# Mutations in a minibinder against phosphoribosylglycinamide formyltransferase

Target, phosphoribosylglycinamide formyltransferase from Pseudomonadota: MSKASLVVLISGGGSNLQAIIDAIKSQQLNAEIKAVISNRDDAYGLKRAAKENIKTYVIDHRQFSSREAFDQAMIQIIDPLIASPASDQTSDQTPDHARGLVILAGFMRILSSPFIQHYQQRLINIHPSLLPKYKGLRTHQQALDNHDSVHGASVHYVDDELDSGPLVIQTEVPVTADDTAATLAQRVLEEEHKIYPLAIKLHCEGELNFDQNNLLYHGKPLLRPLLWKNGQLLHPA

Starting binder, 78 residues: MSLKFKGKPEVYELDTYEELAEFLNMSVEDVKDDFDILELAEINGGMIEVVPKNDEENLYFVDVDEDGTITVYKFELE

The predicted pose of the binder on its target:
Amino acid sequence: MSKASLVVLISGGGSNLQAIIDAIKSQQLNAEIKAVISNRDDAYGLKRAAKENIKTYVIDHRQFSSREAFDQAMIQIIDPLIASPASDQTSDQTPDHARGLVILAGFMRILSSPFIQHYQQRLINIHPSLLPKYKGLRTHQQALDNHDSVHGASVHYVDDELDSGPLVIQTEVPVTADDTAATLAQRVLEEEHKIYPLAIKLHCEGELNFDQNNLLYHGKPLLRPLLWKNGQLLHPA
Amino acid sequence: MSLKFKGKPEVYELDTYEELAEFLNMSVEDVKDDFDILELAEINGGMIEVVPKNDEENLYFVDVDEDGTITVYKFELE
Repeated sequence: MSKASLVVLISGGGSNLQAIIDAIKSQQLNAEIKAVISNRDDAYGLKRAAKENIKTYVIDHRQFSSREAFDQAMIQIIDPLIASPASDQTSDQTPDHARGLVILAGFMRILSSPFIQHYQQRLINIHPSLLPKYKGLRTHQQALDNHDSVHGASVHYVDDELDSGPLVIQTEVPVTADDTAATLAQRVLEEEHKIYPLAIKLHCEGELNFDQNNLLYHGKPLLRPLLWKNGQLLHPA
Repeated sequence: MSLKFKGKPEVYELDTYEELAEFLNMSVEDVKDDFDILELAEINGGMIEVVPKNDEENLYFVDVDEDGTITVYKFELE
């Protein structure tokens, strides 16, 4: 199986990017980050990429007349990086372009529908809640306000609806009586750093497939996300 | 190998984008452009990871809610 090609989009500090880099360096993830793209030239994640000799691009959203024009500029950079080789001699069940992946890692610009459709089933995000709970902002405070006993994070493919694409992995984080939004956020972030590289690995190894718009895990519909718990990836009953 | 945190998070509550700009060492115009709450609420649903110019050794996150309340979290790394 050839090494999967990744492009990571960031806007800021890039701690999830670092988790992905670390997984590659420790050989837990057999992939290559072909580029890190930022809409900000001061994003610290660009320094993380540079330390690893990963190509970076800065595409300043403020220099474009529309979101669609900005997104088209990104597509021009991304497509050659995740395109299949000229050879058709792959032996695996997933074409090389399907194993390529665009990864949102703290990317803070709304992506246009044409961009999302162009990378359909190859665009992935992580969200700090147990989706479908708490789409949008302030997920940790909402969990506390609603007196949830459990919180967490979700990795999902991106579709046209906010935080509603097919779920891959969730991790559960206990909520204690002493938690604040800050302490809960910190605990969730630790788990994000574990599950995001794992979800990327599943994609890159061809363990995730689609039948039309239905996500399959090992050829069977994945109707509920895989659960990361106690160092194990569990398939829901 | 994941990042490991030291101690409890620090929390800073800010009243204005001007205060946030000073915290991040950014212009007010850049802060208002970068932290448009309606746009952010539609795509990521979480805290915005940032790096103040005067502290690149720790993780910082900004949370801006719908009424404009600004919270900055600092997670100190080991």

The site included the target's glycine-rich loop leading into Ser15, a hydrophobic patch at Met108, Ile110 and Leu137, and a helix face from Ala182 to Glu190. Target Arg40, Arg62, Arg109 and Arg138 paired with acidic binder residues.

Every structure and binding outcome here was computed, with no experimental measurement. Each mutant was made from and compared with the working design, the best up to that point.

## 1. Isoleucine 37 to glutamine

Ile37, in the binder's third helix, grazed target Leu137. The predicted effect was neutral, and isoleucine stayed. Gln37 hydrogen-bonded to target Arg109, but packing lost elsewhere, on target Arg40 and Ile110, may have offset the gain.

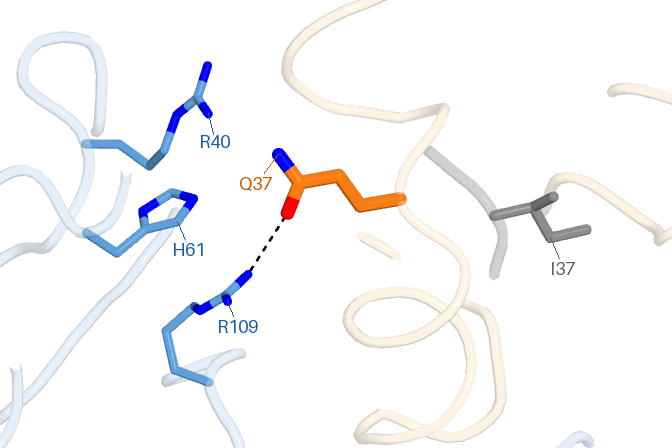
Isoleucine 37 (gray) to glutamine (orange) near target Arg40, His61 and Arg109 (blue), with the old binder laid onto the new pose. Each close-up shows one of several predicted models, with close polar atoms joined by dashes; the text follows the consensus of the predictions, so the two can differ.

## 2. Phenylalanine 5 to tryptophan, glutamate 49 to phenylalanine

Binder loop residue Phe5 rested on target Gln186, Leu189 and Glu190, while Glu49, in the binder's second strand, hydrogen-bonded to target Gly13 and Ser15. The predicted effect was strongly negative, and both mutations were dropped. No reliable pose emerged, possibly because phenylalanine cannot replace a carboxylate's hydrogen bonds.

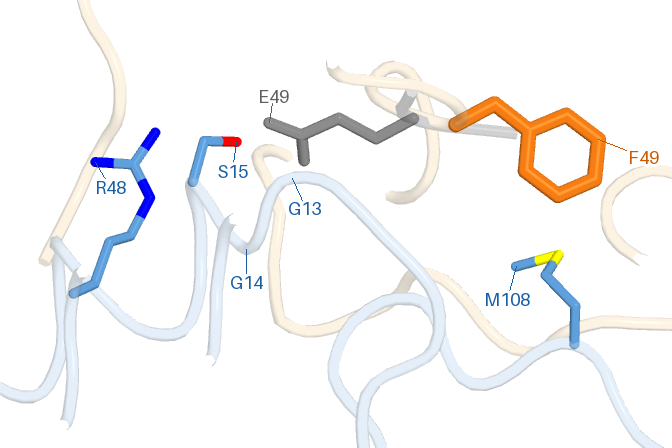
Glutamate 49 to phenylalanine, overlaid on the earlier pose near target Gly13, Gly14 and Ser15.

## 3. Aspartate 30 to leucine, aspartate 65 to alanine

Binder Asp30 (second helix) and Asp65 (third strand) formed salt bridges with target Arg62 and Arg138, respectively. The prediction hardly moved, and the working design stood. Both replacements made only marginal contact, suggesting that these bridges were dispensable.

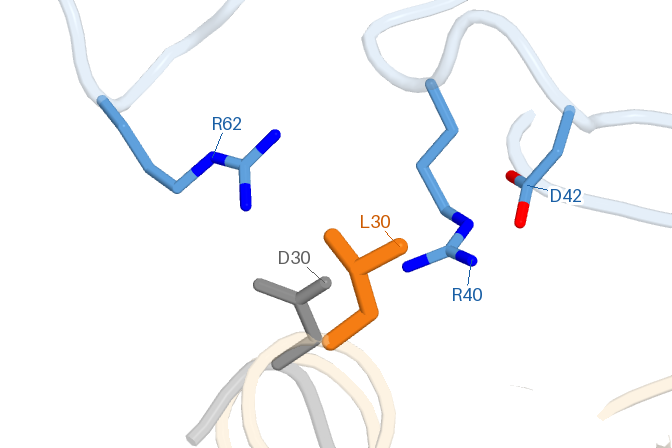
Aspartate 30 to leucine beside target Arg40, Asp42 and Arg62.

## 4. Aspartate 63 to glutamate

Asp63, in the binder's third strand, formed a salt bridge with target Arg138. The mutation had a positive predicted effect and was adopted. Glu63 only brushed that arginine, but binder Gly45 gained a backbone hydrogen bond to it, so the benefit may have been indirect.

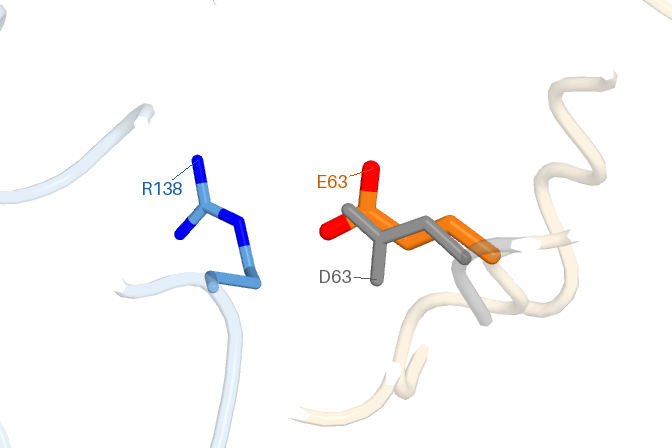
Aspartate 63 to glutamate beside target Arg138.

## 5. Glycine 46 to tryptophan, leucine 59 to methionine

Binder loop residue Gly46 skimmed target Gly136 and Leu137, and third-strand Leu59 skimmed target Ser15, Arg48 and Leu189. A strongly negative predicted effect ruled out the pair. The binder could not be placed reliably, perhaps because its loop needed glycine's small size or flexibility.

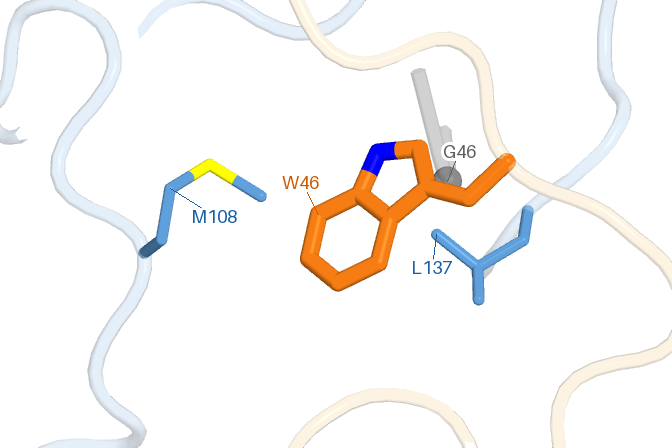
Glycine 46 to tryptophan near target Met108 and Leu137.

## 6. Methionine 26 to lysine, glutamate 42 to glutamine

Binder loop residue Met26 lightly touched target Arg40, and third-helix Glu42 lay against target Ile110. The predicted effect was positive, making this the working design. Binder Lys26 formed a salt bridge with target Asp42 despite the like charge of Arg40 nearby, while binder Gln42 met target Leu137. Binder Leu3 also gained packing around target Leu189. Any of these changes could have helped.

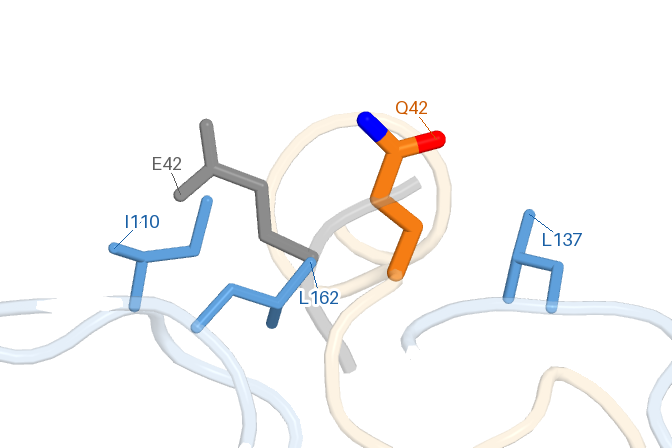
Glutamate 42 to glutamine among target Ile110, Leu137 and Leu162.

## 7. Isoleucine 37 to leucine, phenylalanine 75 to valine

Binder Ile37 now contacted target His61, Met108 and Arg109, while fourth-strand Phe75 covered target Ala185, Gln186 and Leu189. The pair was discarded for its negative predicted effect. Leu37 held no stable contact and Val75 reached only target Gln186, so lost packing at either position was a plausible cause.

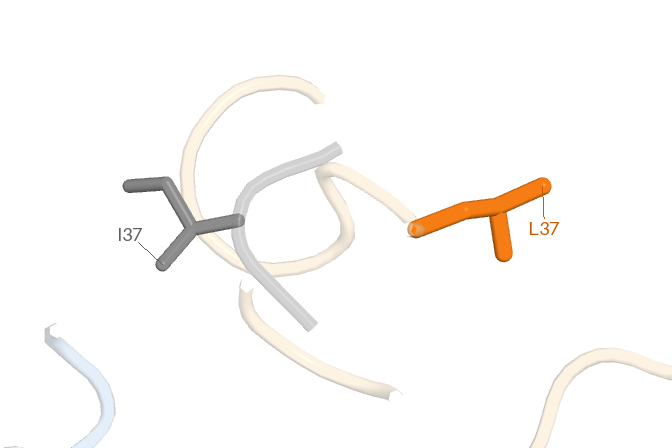
Isoleucine 37 to leucine, with the old binder laid onto the new pose and no target residue close enough to draw.

## 8. Phenylalanine 5 to tyrosine

Binder Phe5 lay against target Gln186 and Glu190. The mutation was predicted to be neutral and was not kept. Tyr5 hydrogen-bonded to the backbone of Gln186 but no longer packed against Glu190, apparently an even trade.

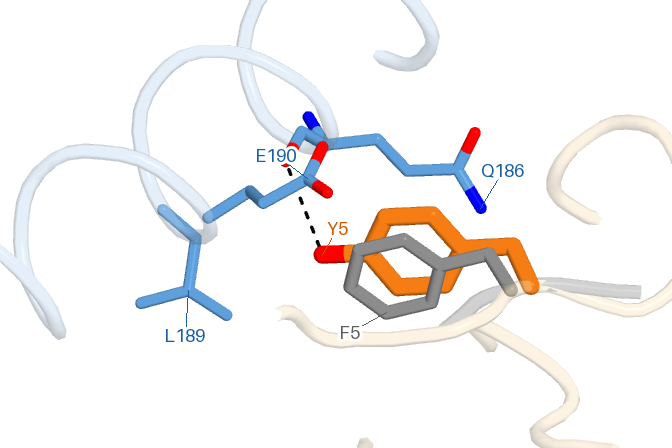
Phenylalanine 5 to tyrosine beside target Gln186, Leu189 and Glu190.

## 9. Aspartate 30 to glycine, glutamine 42 to phenylalanine

Binder Asp30 paired with target Arg62, close to the like-charged target Asp42, and binder Gln42 touched target Leu137. Together the mutations had a negative predicted effect, and neither was retained. Gly30 lost steady contact, while Phe42 reached target Ile110 and Leu162. Since leucine had been tolerated at position 30, glycine's tendency to destabilize helices was a likelier cause than the missing bridge.

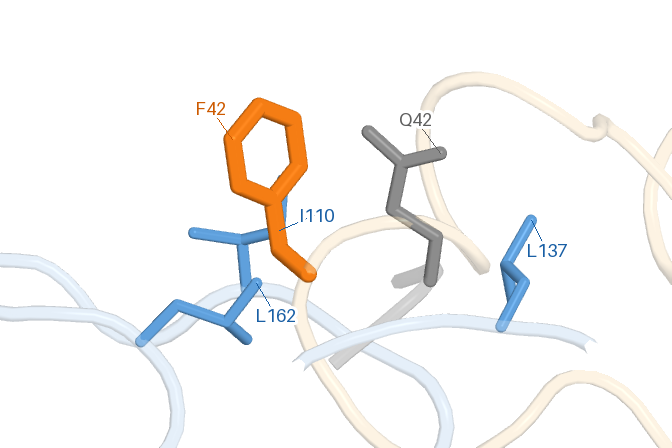
Glutamine 42 to phenylalanine among target Ile110, Leu137 and Leu162.

## 10. Leucine 40 to methionine, alanine 41 to leucine

In the binder's third helix, Leu40 rested on target Ile110 and Ala41 grazed target Met108 through Ile110. With a negligible predicted effect, the working design remained. Met40 made little contact while Leu41 settled on target Leu137, perhaps exchanging one hydrophobic contact for another.

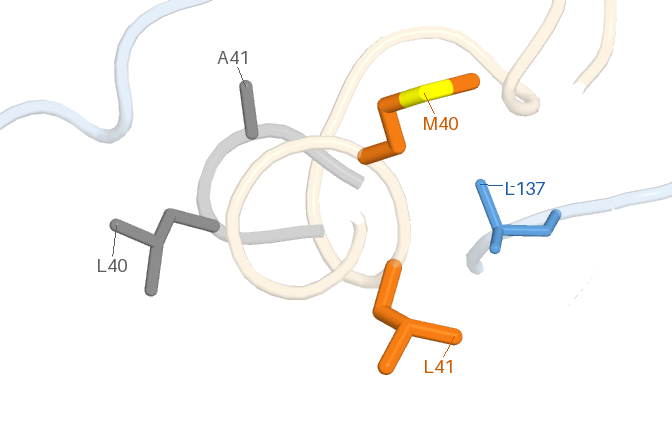
Leucine 40 to methionine and alanine 41 to leucine near target Leu137, with the old binder laid onto the new pose.

## 11. Leucine 38 to isoleucine, glutamate 49 to leucine

Binder Leu38, in the third helix, had no persistent target contact, whereas Glu49 hydrogen-bonded to target Gly13 and Ser15. The predicted effect was large and negative, and the pair was dropped. No dependable pose was found. As in mutant 2, a nonpolar residue at position 49 was the likely, though not isolated, cause.

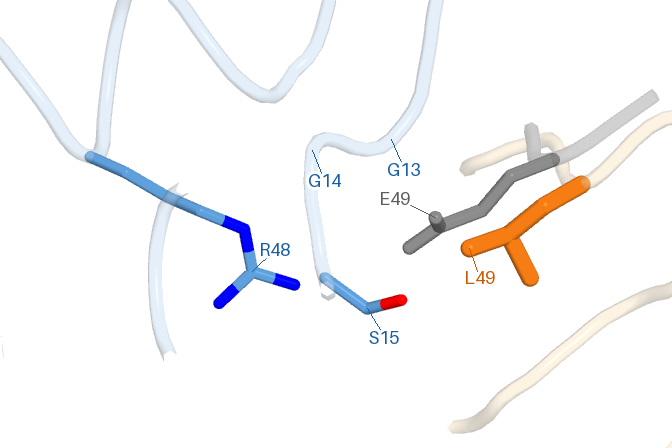
Glutamate 49 to leucine near target Gly13, Gly14, Ser15 and Arg48.

## 12. Aspartate 33 to asparagine, leucine 59 to glycine

Binder Asp33, in the second helix, made a hydrogen bond to target His61 and a salt bridge to target Arg62. Binder Leu59 brushed target Ser15 and Leu189. The mutant was rejected for a strongly negative predicted effect. Asn33 lost both bonds and Gly59 had no steady contact. Removing the charge, destabilizing the strand, or both could have been responsible.

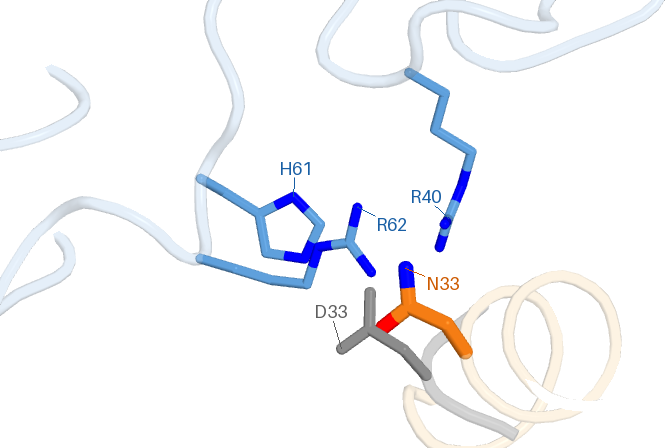
Aspartate 33 to asparagine beside target Arg40, His61 and Arg62.

## 13. Glutamine 42 to tyrosine

Binder Gln42 leaned on target Leu137. The predicted effect was neutral, so glutamine stayed. Tyr42 reached target Ile110 and Leu162, as phenylalanine had. This tolerance of a ring further implicated Gly30 in mutant 9.

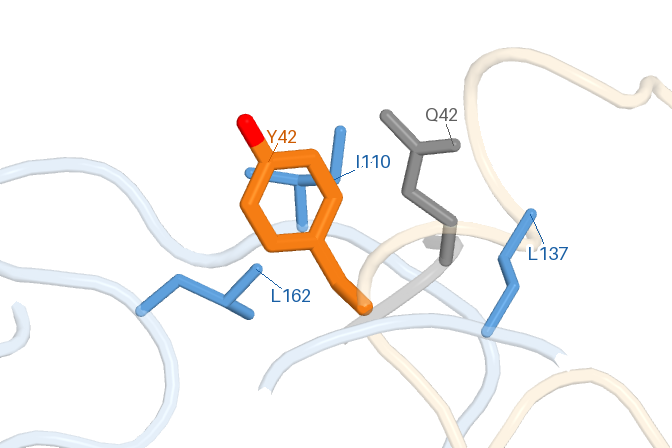
Glutamine 42 to tyrosine among target Ile110, Leu137 and Leu162.

## 14. Methionine 47 to glutamine, isoleucine 48 to valine

Binder loop residue Met47 touched target Ala185, and second-strand Ile48 touched target Met108. A positive predicted effect brought both mutations into the working design. Gln47 hydrogen-bonded to target His140, while Val48 preserved the Met108 contact. Adding a polar bond while retaining hydrophobic packing may have helped, although neither mutation was tested alone.

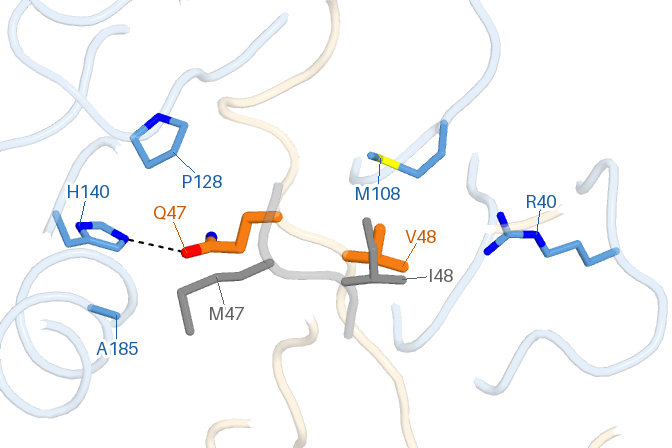
Methionine 47 to glutamine and isoleucine 48 to valine near target Met108, His140 and Ala185.

## 15. Glutamate 39 to aspartate, phenylalanine 75 to tryptophan

Glu39, in the binder's third helix, bridged target Arg67 and Arg109 and hydrogen-bonded to the backbone of target Ile110. Binder Phe75 covered target Ala185 and Gln186. The predicted effect was negative, and the pair was set aside. The shorter Asp39 lost the Arg67 bridge and the backbone bond, which may have outweighed new contacts between Trp75 and target Ala182.

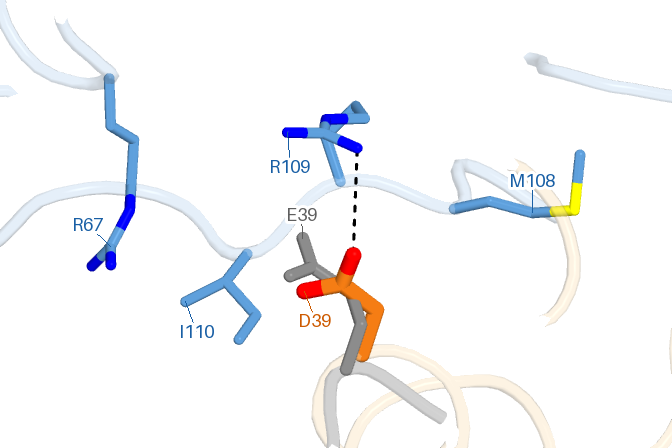
Glutamate 39 to aspartate near target Arg67, Arg109 and Ile110.

## 16. Aspartate 65 to glutamate, phenylalanine 75 to glycine

Binder Asp65 paired with target Arg138, and Phe75 lay on target Ala185 and Gln186. The predicted effect proved strongly negative, and neither mutation was kept. The pose was too uncertain to interpret. Because position 65 had tolerated alanine, replacing the ring with a flexible glycine was the likelier cause.

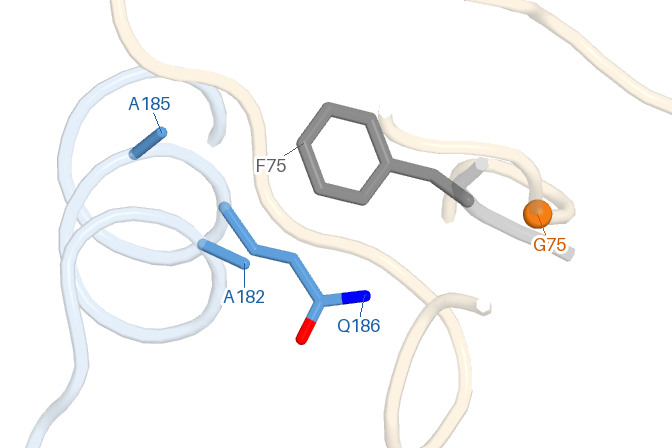
Phenylalanine 75 to glycine, overlaid on the earlier pose near target Ala182, Ala185 and Gln186.

## 17. Glutamine 47 to phenylalanine, glutamate 49 to glutamine

Binder Gln47 hydrogen-bonded to target His140, and Glu49 to target Gly13, Gly14 and Ser15. A negative predicted effect left the working design unchanged. Phe47 packed against target His140 and Ala185 without the hydrogen bond. Gln49 kept the bonds to the target backbone but lost that to the Ser15 side chain. Either loss could have mattered.

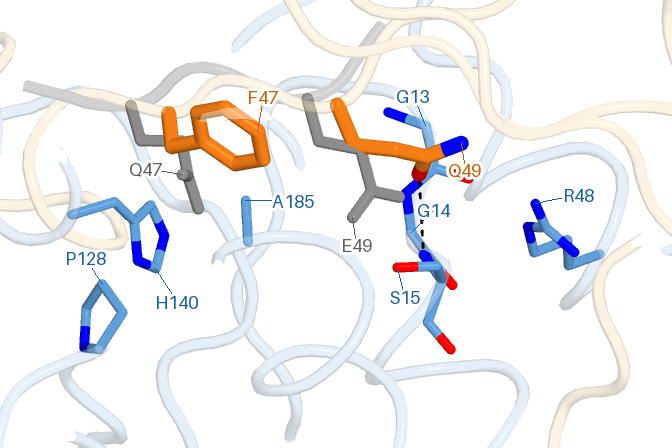
Glutamine 47 to phenylalanine and glutamate 49 to glutamine near target Gly13, Ser15, His140 and Ala185.

## 18. Aspartate 33 to glutamate, alanine 41 to isoleucine

Binder Asp33 engaged target His61 and Arg62, and Ala41 touched target Leu137. The predicted effect was negative, so both mutations were dropped. Glu33 gained salt bridges to target Arg40 and Arg109, and Ile41 reached target Leu162. These contacts did not explain the decline.

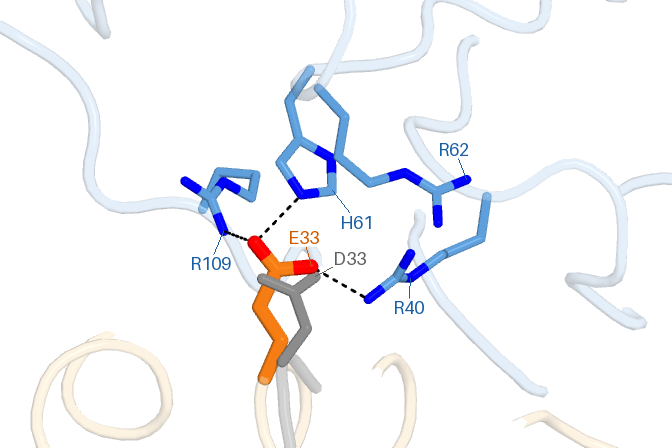
Aspartate 33 to glutamate among target Arg40, His61, Arg62 and Arg109.

## The final design and the target's preferences

Mutant 14, which also carried the mutations of mutants 4 and 6, was the best overall and was predicted to be far better than the starting binder.

Final binder: MSLKFKGKPEVYELDTYEELAEFLNKSVEDVKDDFDILELAQINGGQVEVVPKNDEENLYFVEVDEDGTITVYKFELE

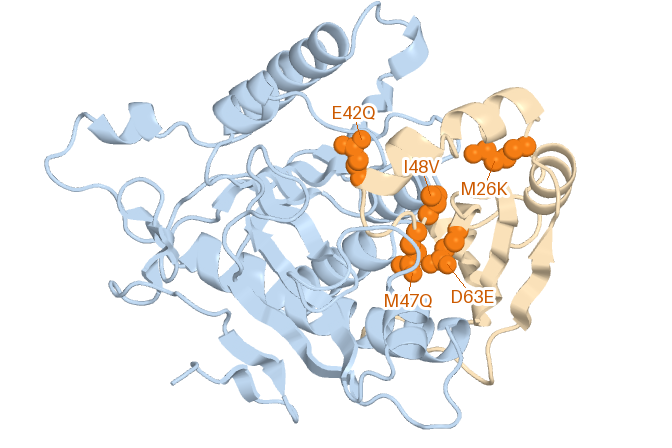
The final complex, with the target pale blue, the binder pale orange and side chains differing from the start as orange spheres.

The predictions favored a binder with Glu49 hydrogen-bonded to target Gly13 through Ser15, Glu39 long enough to reach both target Arg67 and Arg109, and Asp33 beside target His61 and Arg62. They also favored aromatic rings at binder positions 5 and 75 against the target helix around Gln186, with binder Ile43 and Val48 supplying hydrophobic packing on target Met108. Gains came with binder Glu63, with Lys26 and Gln42 together, and with Val48 alongside a Gln47 that bonded to target His140.

The predictions disfavored nonpolar residues at binder position 49, small ones at 75, bulk at 46, and glycine at 30 or 59, although all of these inferences rested on paired mutations. Additional contacts alone did not ensure better predicted binding.